Target, a DNA-packaging protein from Bacillota: MDQLLQKIKTSLRIKHDKLDDELLATIEAALIDLKLGGIHKLDVDDALIYRAIQLYCKASYGMAGEASDKYQASYDMLKVSLALAGDYNGYT

Starting antibody Fv, with heavy (HC) and light (LC) chains each numbered sequentially: VH: EVQLVQSGAEVKKPGESLKISCKGSGYNFKNYFIGWVRQMPGKGLEWMGIINPSNSLTRYSPSFQGQVTISADKSITTAYLQWSSLKASDTAMYYCARVHGSFTMDLAYWGQGTLVTVSS VL: DIVMTQTPLSSPVTLGQPASISCRSSQSLVDFNGNNYLSWLQQRPGQPPRLLIYKASNRASGVPDRFSGSGAGTDFTLKISRVEAEDVGVYYCMQSDEVPLTFGGGTKVEIK

In silico complex, binder last:
């Protein structure tokens, strides 16, 4: 989890610890949202799971306005794709 | 401090609509899911559904799908549970609860409950 | 749906004595990362439920250490080491591994 937080902070260009608790809550929300979306393989070391978490966090803490909407849309598309993939939805 | 304050008790007749509220405070509302739980008089707990306030993603228990609507307005940090047409069997205590946030959907912070009485 | 079975239905206990409540799930609650998605709730008379234990064994903030949770997979236990008068109420297990979230039927703890 600490490694994931640091990777997300790097992706968001955050170089301080002042948002760590809020970022952890957002990472947790992303994982729960994926689970509700039908994704069973919630391995944070998986590249596509990490990418989904990254997009969710960028939508929350990225640049304001239309960039946030584009990250949310990318997250939603990836979530649907993962939910249909047998390796991620538990129908292996 | 995390608080969930629910709207007051309701007395209704069958066929009437109702929308009850759950206002969250003391935390960043959009970061935590809100669940709704029914407790019929003298009975156990029943999970009704859950909402992600950040994107309005909603999941319902099959028993409640199509029976209620769960919604949220993050601008006023409030979640809602609503019926379009109440039945006498909807008489119950209704709780909102916020998830704990430890990679689980455990319900950690509970509202005080809203008693809904539906009688002919 | 995951069925949660609690035993006993009622647990009358002498003050200061231990109580033990069992919860069994119809399927494993362990996720890919090794977490057990089992929690315990306490509902005192006339009050909303209160989270006691999450992830099978972690006490929630402000919960006395006389409450402990154990177990994994499908079999879980809540123990109260020395029952106090304030512990009277109904205890529920709840799984949060998959939707719909489901509760055990409850165990009433009362002083005899």
């Amino acid at each position: 989890m600490d490694q994931l937080l640091q990777k997300i902070k790097t992706s968001l260009r955050i170089k301080h610890d002042k948002l760590d608790d809020e970022l952890l809550a957002t990472i947790e929300a992303a994982l729960i949202d994926l689970k509700l979306g039908g994704i069973h393989k919630l391995d944070v070391d998986d590249a596509l799971i990490y990418r989904a978490i990254q997009l969710y966090c960028k939508a929350s803490y990225g640049m304001a306005g239309e960039a946030s909407d584009k990250y949310q849309a990318s997250y939603d598309m990836l979530k649907v794709s993962l939910a249909l993939a047998g390796d991620y939805n538990g129908y292996t | 401090e995390v608080q969930l304050v629910q709207s007051g008790a309701e007395v209704k007749k069958p066929g009437e609509s109702l929308k009850i509220s759950c206002k969250g405070s003391g935390y960043n509302f959009k970061n935590y899911f809100i669940g709704w739980v029914r407790q019929m008089p003298g009975k156990g707990l029943e999970w009704m559904g859950i909402i992600n306030p950040s994107n309005s993603l909603t999941r319902y228990s099959p028993s409640f799908q199509g029976q209620v609507t769960i919604s949220a307005d993050k601008s006023i940090t409030t979640a809602y549970l609503q019926w379009s047409s109440l039945k006498a069997s909807d008489t119950a205590m209704y709780y909102c609860a916020r998830v704990h946030g430890s990679f689980t959907m455990d319900l950690a912070y509970w509202g005080q409950g809203t008693l809904v009485t539906v009688s002919s | 749906d995951i069925v949660m079975t609690q035993t006993p239905l009622s647990s009358p206990v002498t003050l200061g004595q231990p109580a033990s409540i069992s919860c069994r799930s119809s399927q494993s609650l362990v996720d890919f990362n090794g977490n057990n998605y089992l929690s315990w709730l306490q509902q005192r008379p006339g009050q909303p439920p209160r989270l006691l234990i999450y992830k099978a064994s972690n006490r929630a903030s402000g919960v006395p250490d006389r409450f402990s949770g154990s177990g994994a997979g499908t079999d879980f236990t809540l123990k109260i080491s020395r029952v106090e008068a304030e512990d009277v109420g109904v205890y529920y297990c709840m799984q949060s591994d998959e939707v719909p979230l489901t509760f055990g039927g409850g165990t009433k703890v009362e002083i005899k």

All structures and binding effects here are computed predictions, not laboratory measurements.

## HC R59S

HC Arg59, in CDR-H2, rests against target Leu36 and hydrogen-bonds to its backbone. In a word, the prediction for R59S is worse. The variant cannot be placed reliably on the target, so the cause is uncertain, though serine may be too short to reach Leu36. The starting sequence remains the working design.

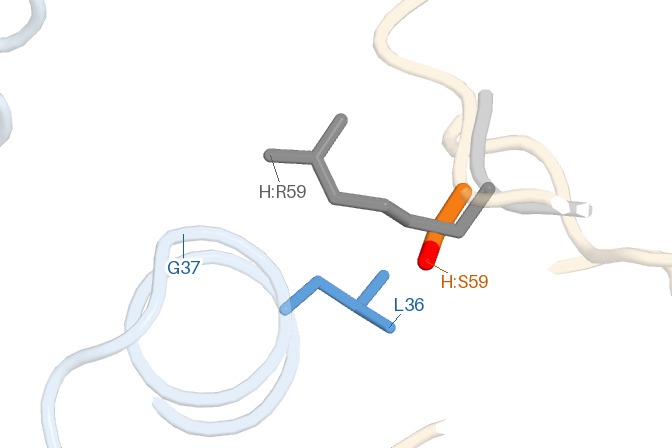
HC R59S beside target Leu36 and Gly37, with the old side chain gray, the new one orange and target residues blue. The close-ups each come from a single predicted structure, whose polar contacts are dashed; the description keeps to bonds found in a majority of the models.

## HC L57Y

HC Leu57, also in CDR-H2, touches target Asp33 and Leu36. Note on L57Y: predicted binding goes up, and the change is kept. Tyrosine covers target Leu36 and Gly37, where the lack of a glycine side chain probably leaves room for a flat ring. The gain comes despite HC Tyr32 losing contact with target Ala25 and LC Asp97 losing its backbone hydrogen bond to target Lys35.

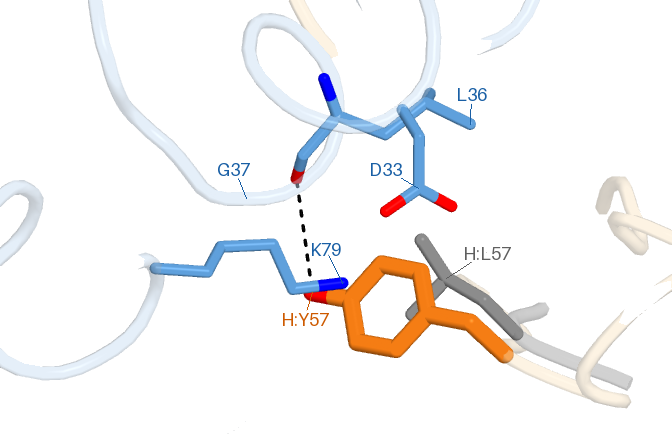
HC L57Y with target Asp33, Leu36, Gly37 and Lys79.

## HC F103A

HC Phe103, in CDR-H3, leans on target Leu31. The computed guess is that F103A strengthens binding, so it joins the working design. Alanine meets both Glu28 and Leu31 of the target, and the LC Asp97 backbone bond returns. A small side chain may let the loop settle closer to the helix.

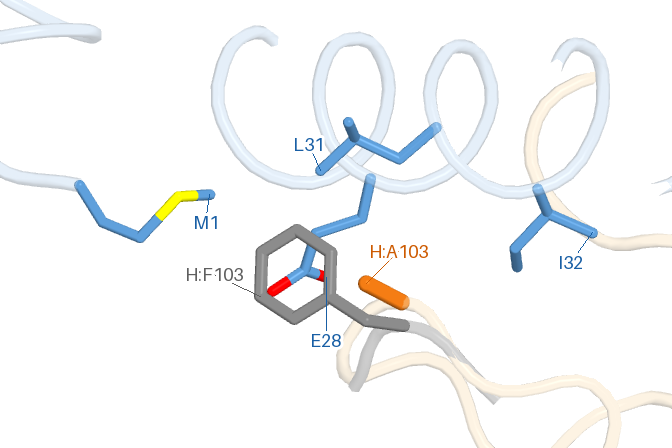
HC F103A with target Met1, Glu28, Leu31 and Ile32.

## HC N52R

HC Asn52, in CDR-H2, hydrogen-bonds to target Asp33 and Tyr56. Under N52R, the interaction is predicted to be strongly disfavoured, and asparagine stays. No dependable structure emerges; arginine is plausibly too long for this compact polar site, despite the acid nearby.

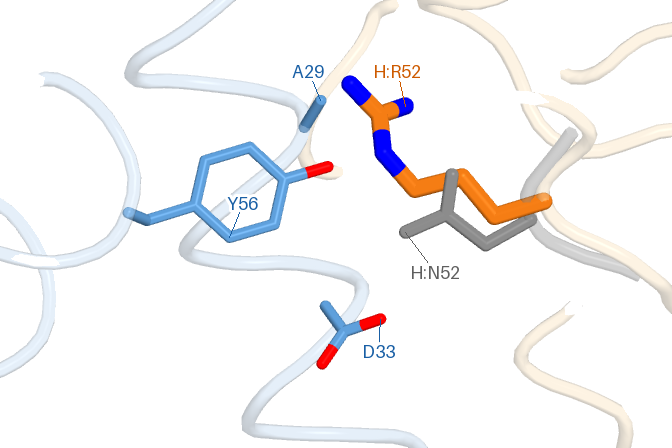
HC N52R laid onto the earlier design's pose, with target Ala29, Asp33 and Tyr56.

## HC S54F

HC Ser54, in CDR-H2, only grazes target Tyr56. With S54F, predicted binding ranks above the working design, and the change carries forward. The ring lies against target Tyr56, Ala59 and Ser60, while HC Lys30 gains hydrogen bonds to that serine. Phenylalanine appears to cover a helical surface beyond the reach of the old side chain.

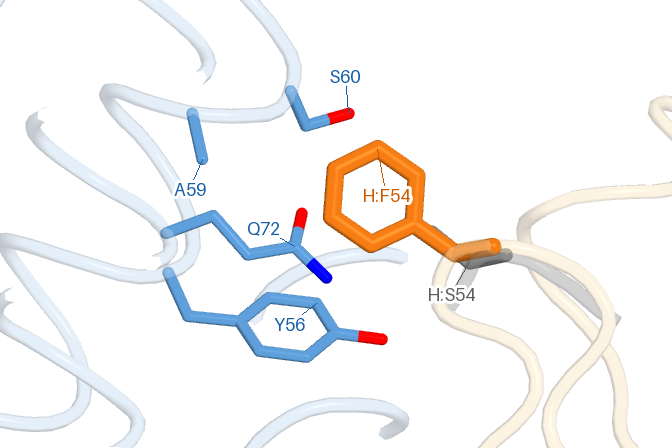
HC S54F with target Tyr56, Ala59, Ser60 and Gln72.

## HC A103T

HC Ala103 sits against target Glu28 and Leu31. Summed up in a word, A103T is modelled as worse, and it is dropped. Threonine keeps only the Glu28 contact, and LC Phe32 loses target Lys41. The branched side chain may hold the loop off the helix.

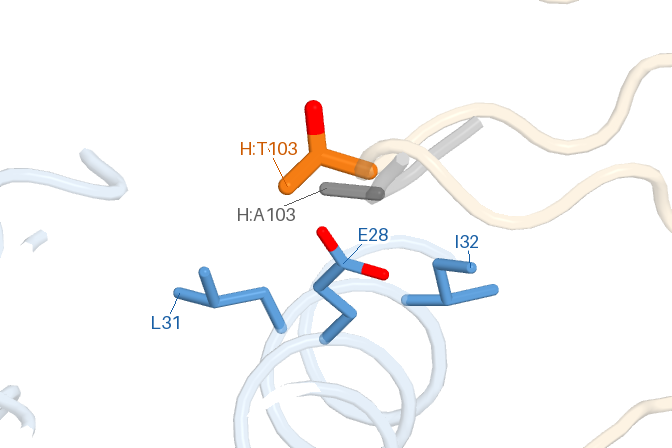
HC A103T with target Glu28, Leu31 and Ile32.

## LC D97L

LC Asp97, in CDR-L3, holds target Lys35 through a salt bridge and a backbone hydrogen bond. Note on D97L: predicted binding stays about level, so aspartate remains. Leucine hardly reaches the lysine, while HC Tyr32 regains target Ala25. Either that compensates, or the polar links add little, as is common when water competes for them.

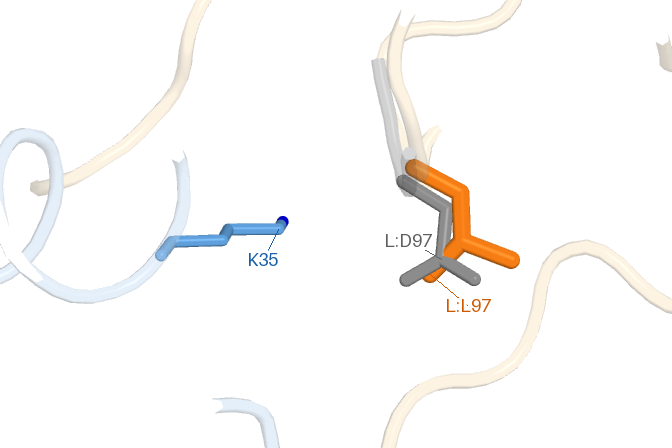
LC D97L with target Lys35.

## HC N52D

HC Asn52 still bridges target Asp33 and Tyr56. The expectation is that N52D greatly weakens binding, and it is set aside. Aspartate keeps the Tyr56 bond but puts a negative charge beside Asp33, probably trading a hydrogen bond for repulsion. HC Lys30 also loses its bonds to target Ser60, although HC Tyr32 picks up target Ala25.

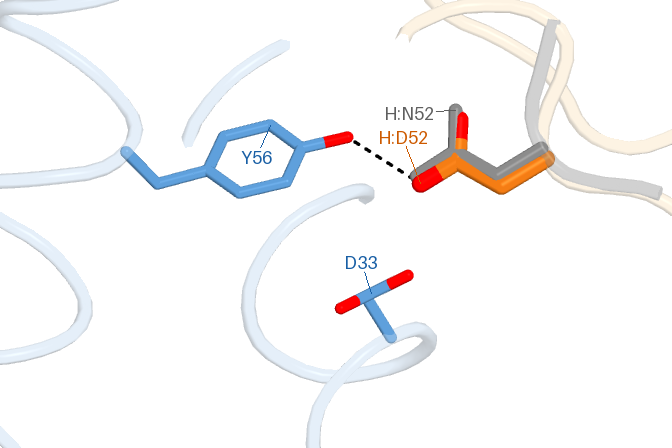
HC N52D with target Asp33 and Tyr56.

## LC Y37L

LC Tyr37, in CDR-L1, just brushes target Lys35. Under Y37L, the interaction is predicted to be favoured, and leucine enters the working design. Its contact with the lysine is equally marginal, while HC Tyr32 returns to target Ala25. The local contacts do not explain the gain.

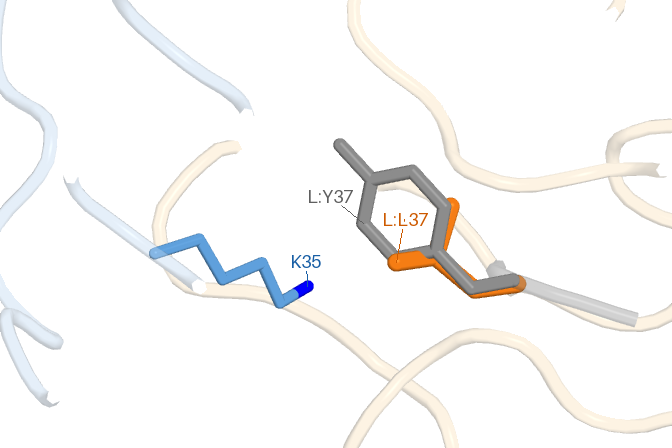
LC Y37L with target Lys35.

## HC A103F

HC Ala103 contacts target Glu28 and Leu31, and this change restores the starting residue. With A103F, the binder is predicted to rank below the working design, so alanine stays. The ring keeps both contacts and adds target Met1. Touching more of the target is not enough, perhaps because the bulk strains the loop's fit.

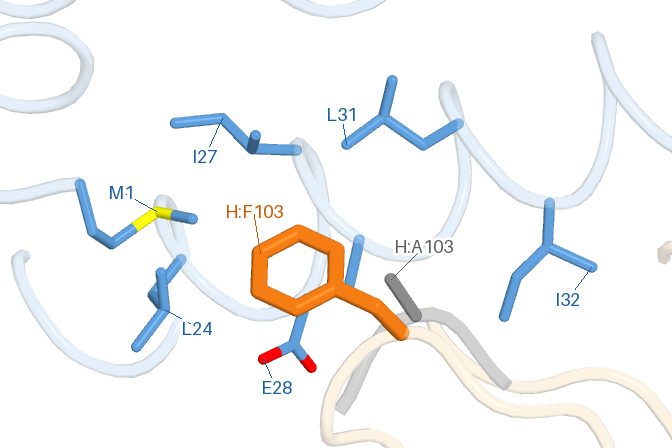
HC A103F with target Met1, Leu24, Ile27, Glu28, Leu31 and Ile32.

## LC S96Y

LC Ser96, in CDR-L3, makes glancing contact with target Lys35. In short, the prediction for S96Y is much worse, and serine is retained. Tyrosine finds no lasting partner on the target, HC Ala103 loses target Leu31, and LC Phe32 loses target Lys41 and Asp43. The large ring may displace neighbouring binder loops.

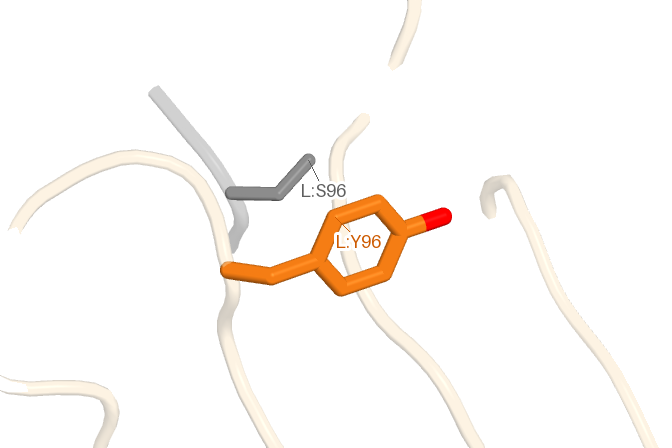
LC S96Y, with no target residue close enough to be drawn.

## HC N28S

HC Asn28, in CDR-H1, hydrogen-bonds to target Glu22. Note on N28S: computed binding stays roughly put, and the working design is unchanged. Serine bonds to the same glutamate, although HC Asn31 stops doing so. Either small polar side chain seems adequate here.

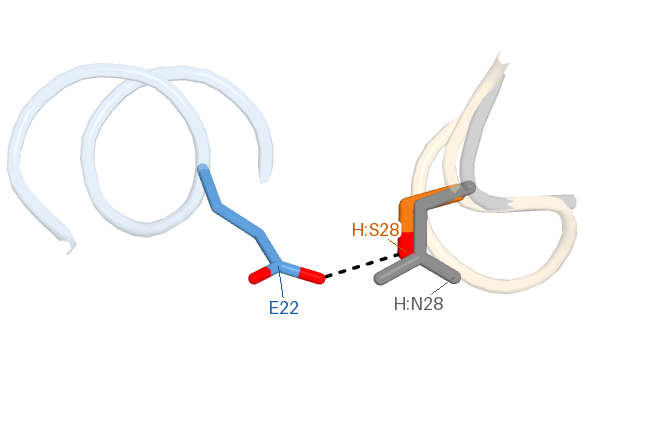
HC N28S with target Glu22.

## LC F32E

LC Phe32, in CDR-L1, lies along target loop residues Lys41, Leu42 and Asp43. The modelled guess is that F32E weakens binding, and it is not kept. Glutamate only skims target His40 and Leu42, and HC Ser102 loses a backbone hydrogen bond to target Glu28. The target loop probably prefers a broad ring, and its Asp43 may repel an acid.

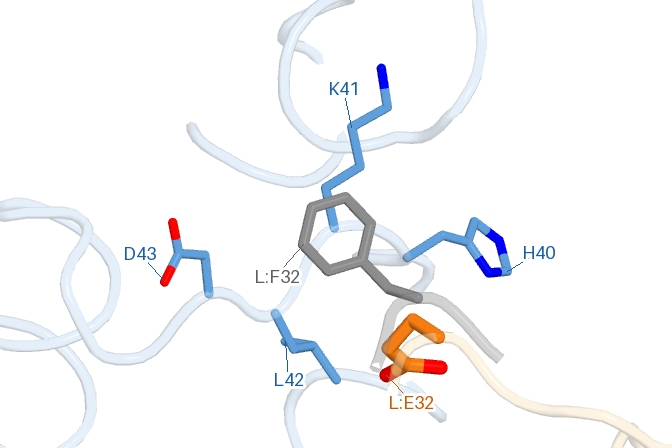
LC F32E with target His40, Lys41, Leu42 and Asp43.

## HC R59E

HC Arg59 still touches target Leu36 and bonds to its backbone. Under R59E, the interaction is expected to be essentially unaffected, and arginine remains. Glutamate loses the bond but keeps the packing, while HC Tyr57 switches from resting on target Gly37 to hydrogen-bonding with its backbone. Set beside R59S, this suggests that reach matters more than charge, though the two were tried in different backgrounds.

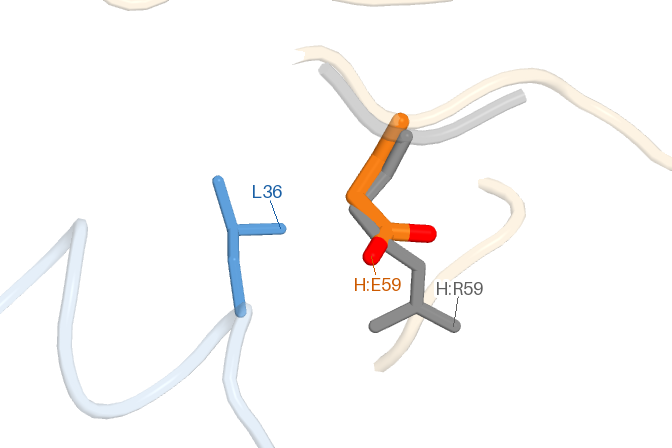
HC R59E with target Leu36.

## HC A103H

HC Ala103 nestles against target Glu28 and Leu31. With A103H, predicted binding falls below the working design, which keeps alanine. Histidine touches only Glu28, and the backbone bond from HC Ser102 to that residue disappears. As with threonine and phenylalanine, size is the likely problem.

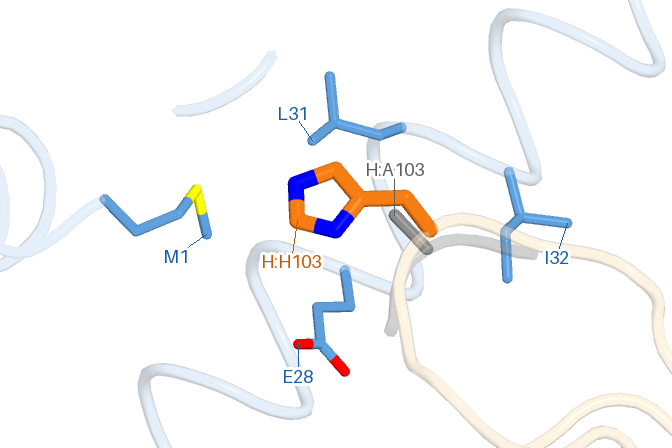
HC A103H with target Met1, Glu28, Leu31 and Ile32.

## HC F33K

HC Phe33, in CDR-H1, covers target Ala29, Ile32, Asp33 and Leu36. Put briefly, F33K is predicted to be far worse, and it is discarded. The variant has no trustworthy placement, but burying a charge against this largely nonpolar helix face would probably be costly.

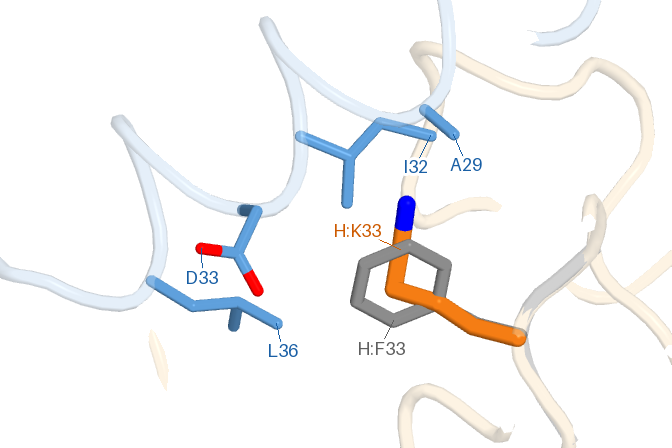
HC F33K laid onto the earlier design's pose, with target Ala29, Ile32, Asp33 and Leu36.

## HC N31T/F33H with LC F32Y

HC Asn31, in CDR-H1, hydrogen-bonds to target Glu22 and Thr26 and touches Ala25. HC Phe33 covers target Ala29, Ile32, Asp33 and Leu36, and LC Phe32 lines target Lys41 to Asp43. Note on HC N31T/F33H with LC F32Y: predicted binding goes up, and all three changes are kept.

HC Thr31 retains target Glu22 and Ala25, HC His33 touches only target Ala29 and Ile32, and LC Tyr32 meets target His40, Lys41 and Asp43. HC Lys30 loses a hydrogen bond to target Ser60. Keeping rings at both aromatic positions may preserve the fit, but the contacts do not explain the gain, and no single change can be credited.

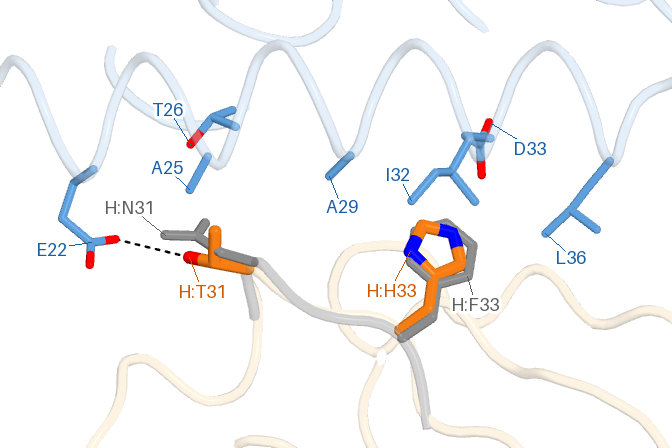
HC N31T/F33H with target Glu22, Ala25, Thr26, Ala29, Ile32, Asp33 and Leu36.

## The resulting design

The best design carries HC N31T/F33H/S54F/L57Y/F103A and LC F32Y/Y37L. It is predicted to bind far better than the start, with a confidently modelled interface.

Its sequence: VH: EVQLVQSGAEVKKPGESLKISCKGSGYNFKTYHIGWVRQMPGKGLEWMGIINPFNSYTRYSPSFQGQVTISADKSITTAYLQWSSLKASDTAMYYCARVHGSATMDLAYWGQGTLVTVSS VL: DIVMTQTPLSSPVTLGQPASISCRSSQSLVDYNGNNLLSWLQQRPGQPPRLLIYKASNRASGVPDRFSGSGAGTDFTLKISRVEAEDVGVYYCMQSDEVPLTFGGGTKVEIK

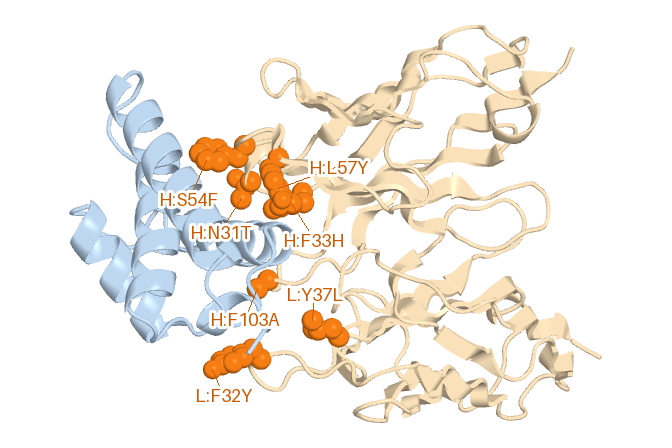
The whole final complex, with the target pale blue, the binder pale orange and side chains that differ from the start as orange spheres.

## What the target wants

The modelled interface centres on the target's helical stretch from Glu22 to Gly37. The predictions favour a neutral amide at HC 52 for target Asp33 and Tyr56, with aromatic rings at HC 54 for target Tyr56, Ala59 and Ser60, and at HC 57 for target Leu36 and Gly37. They also favour a ring at HC 33 over target Ala29 and Ile32, alanine at HC 103, and enough length at HC 59 to reach target Leu36.

On the light chain, they favour an aromatic at LC 32 along the target's His40 to Asp43 loop, leucine over tyrosine at LC 37, and the small serine at LC 96. HC 28 and LC 97 tolerate the changes tried.

The largest predicted penalties come from arginine or aspartate at HC 52, lysine at HC 33 and tyrosine at LC 96. Bulk at HC 103, serine at HC 59 and an acid at LC 32 are also disfavoured.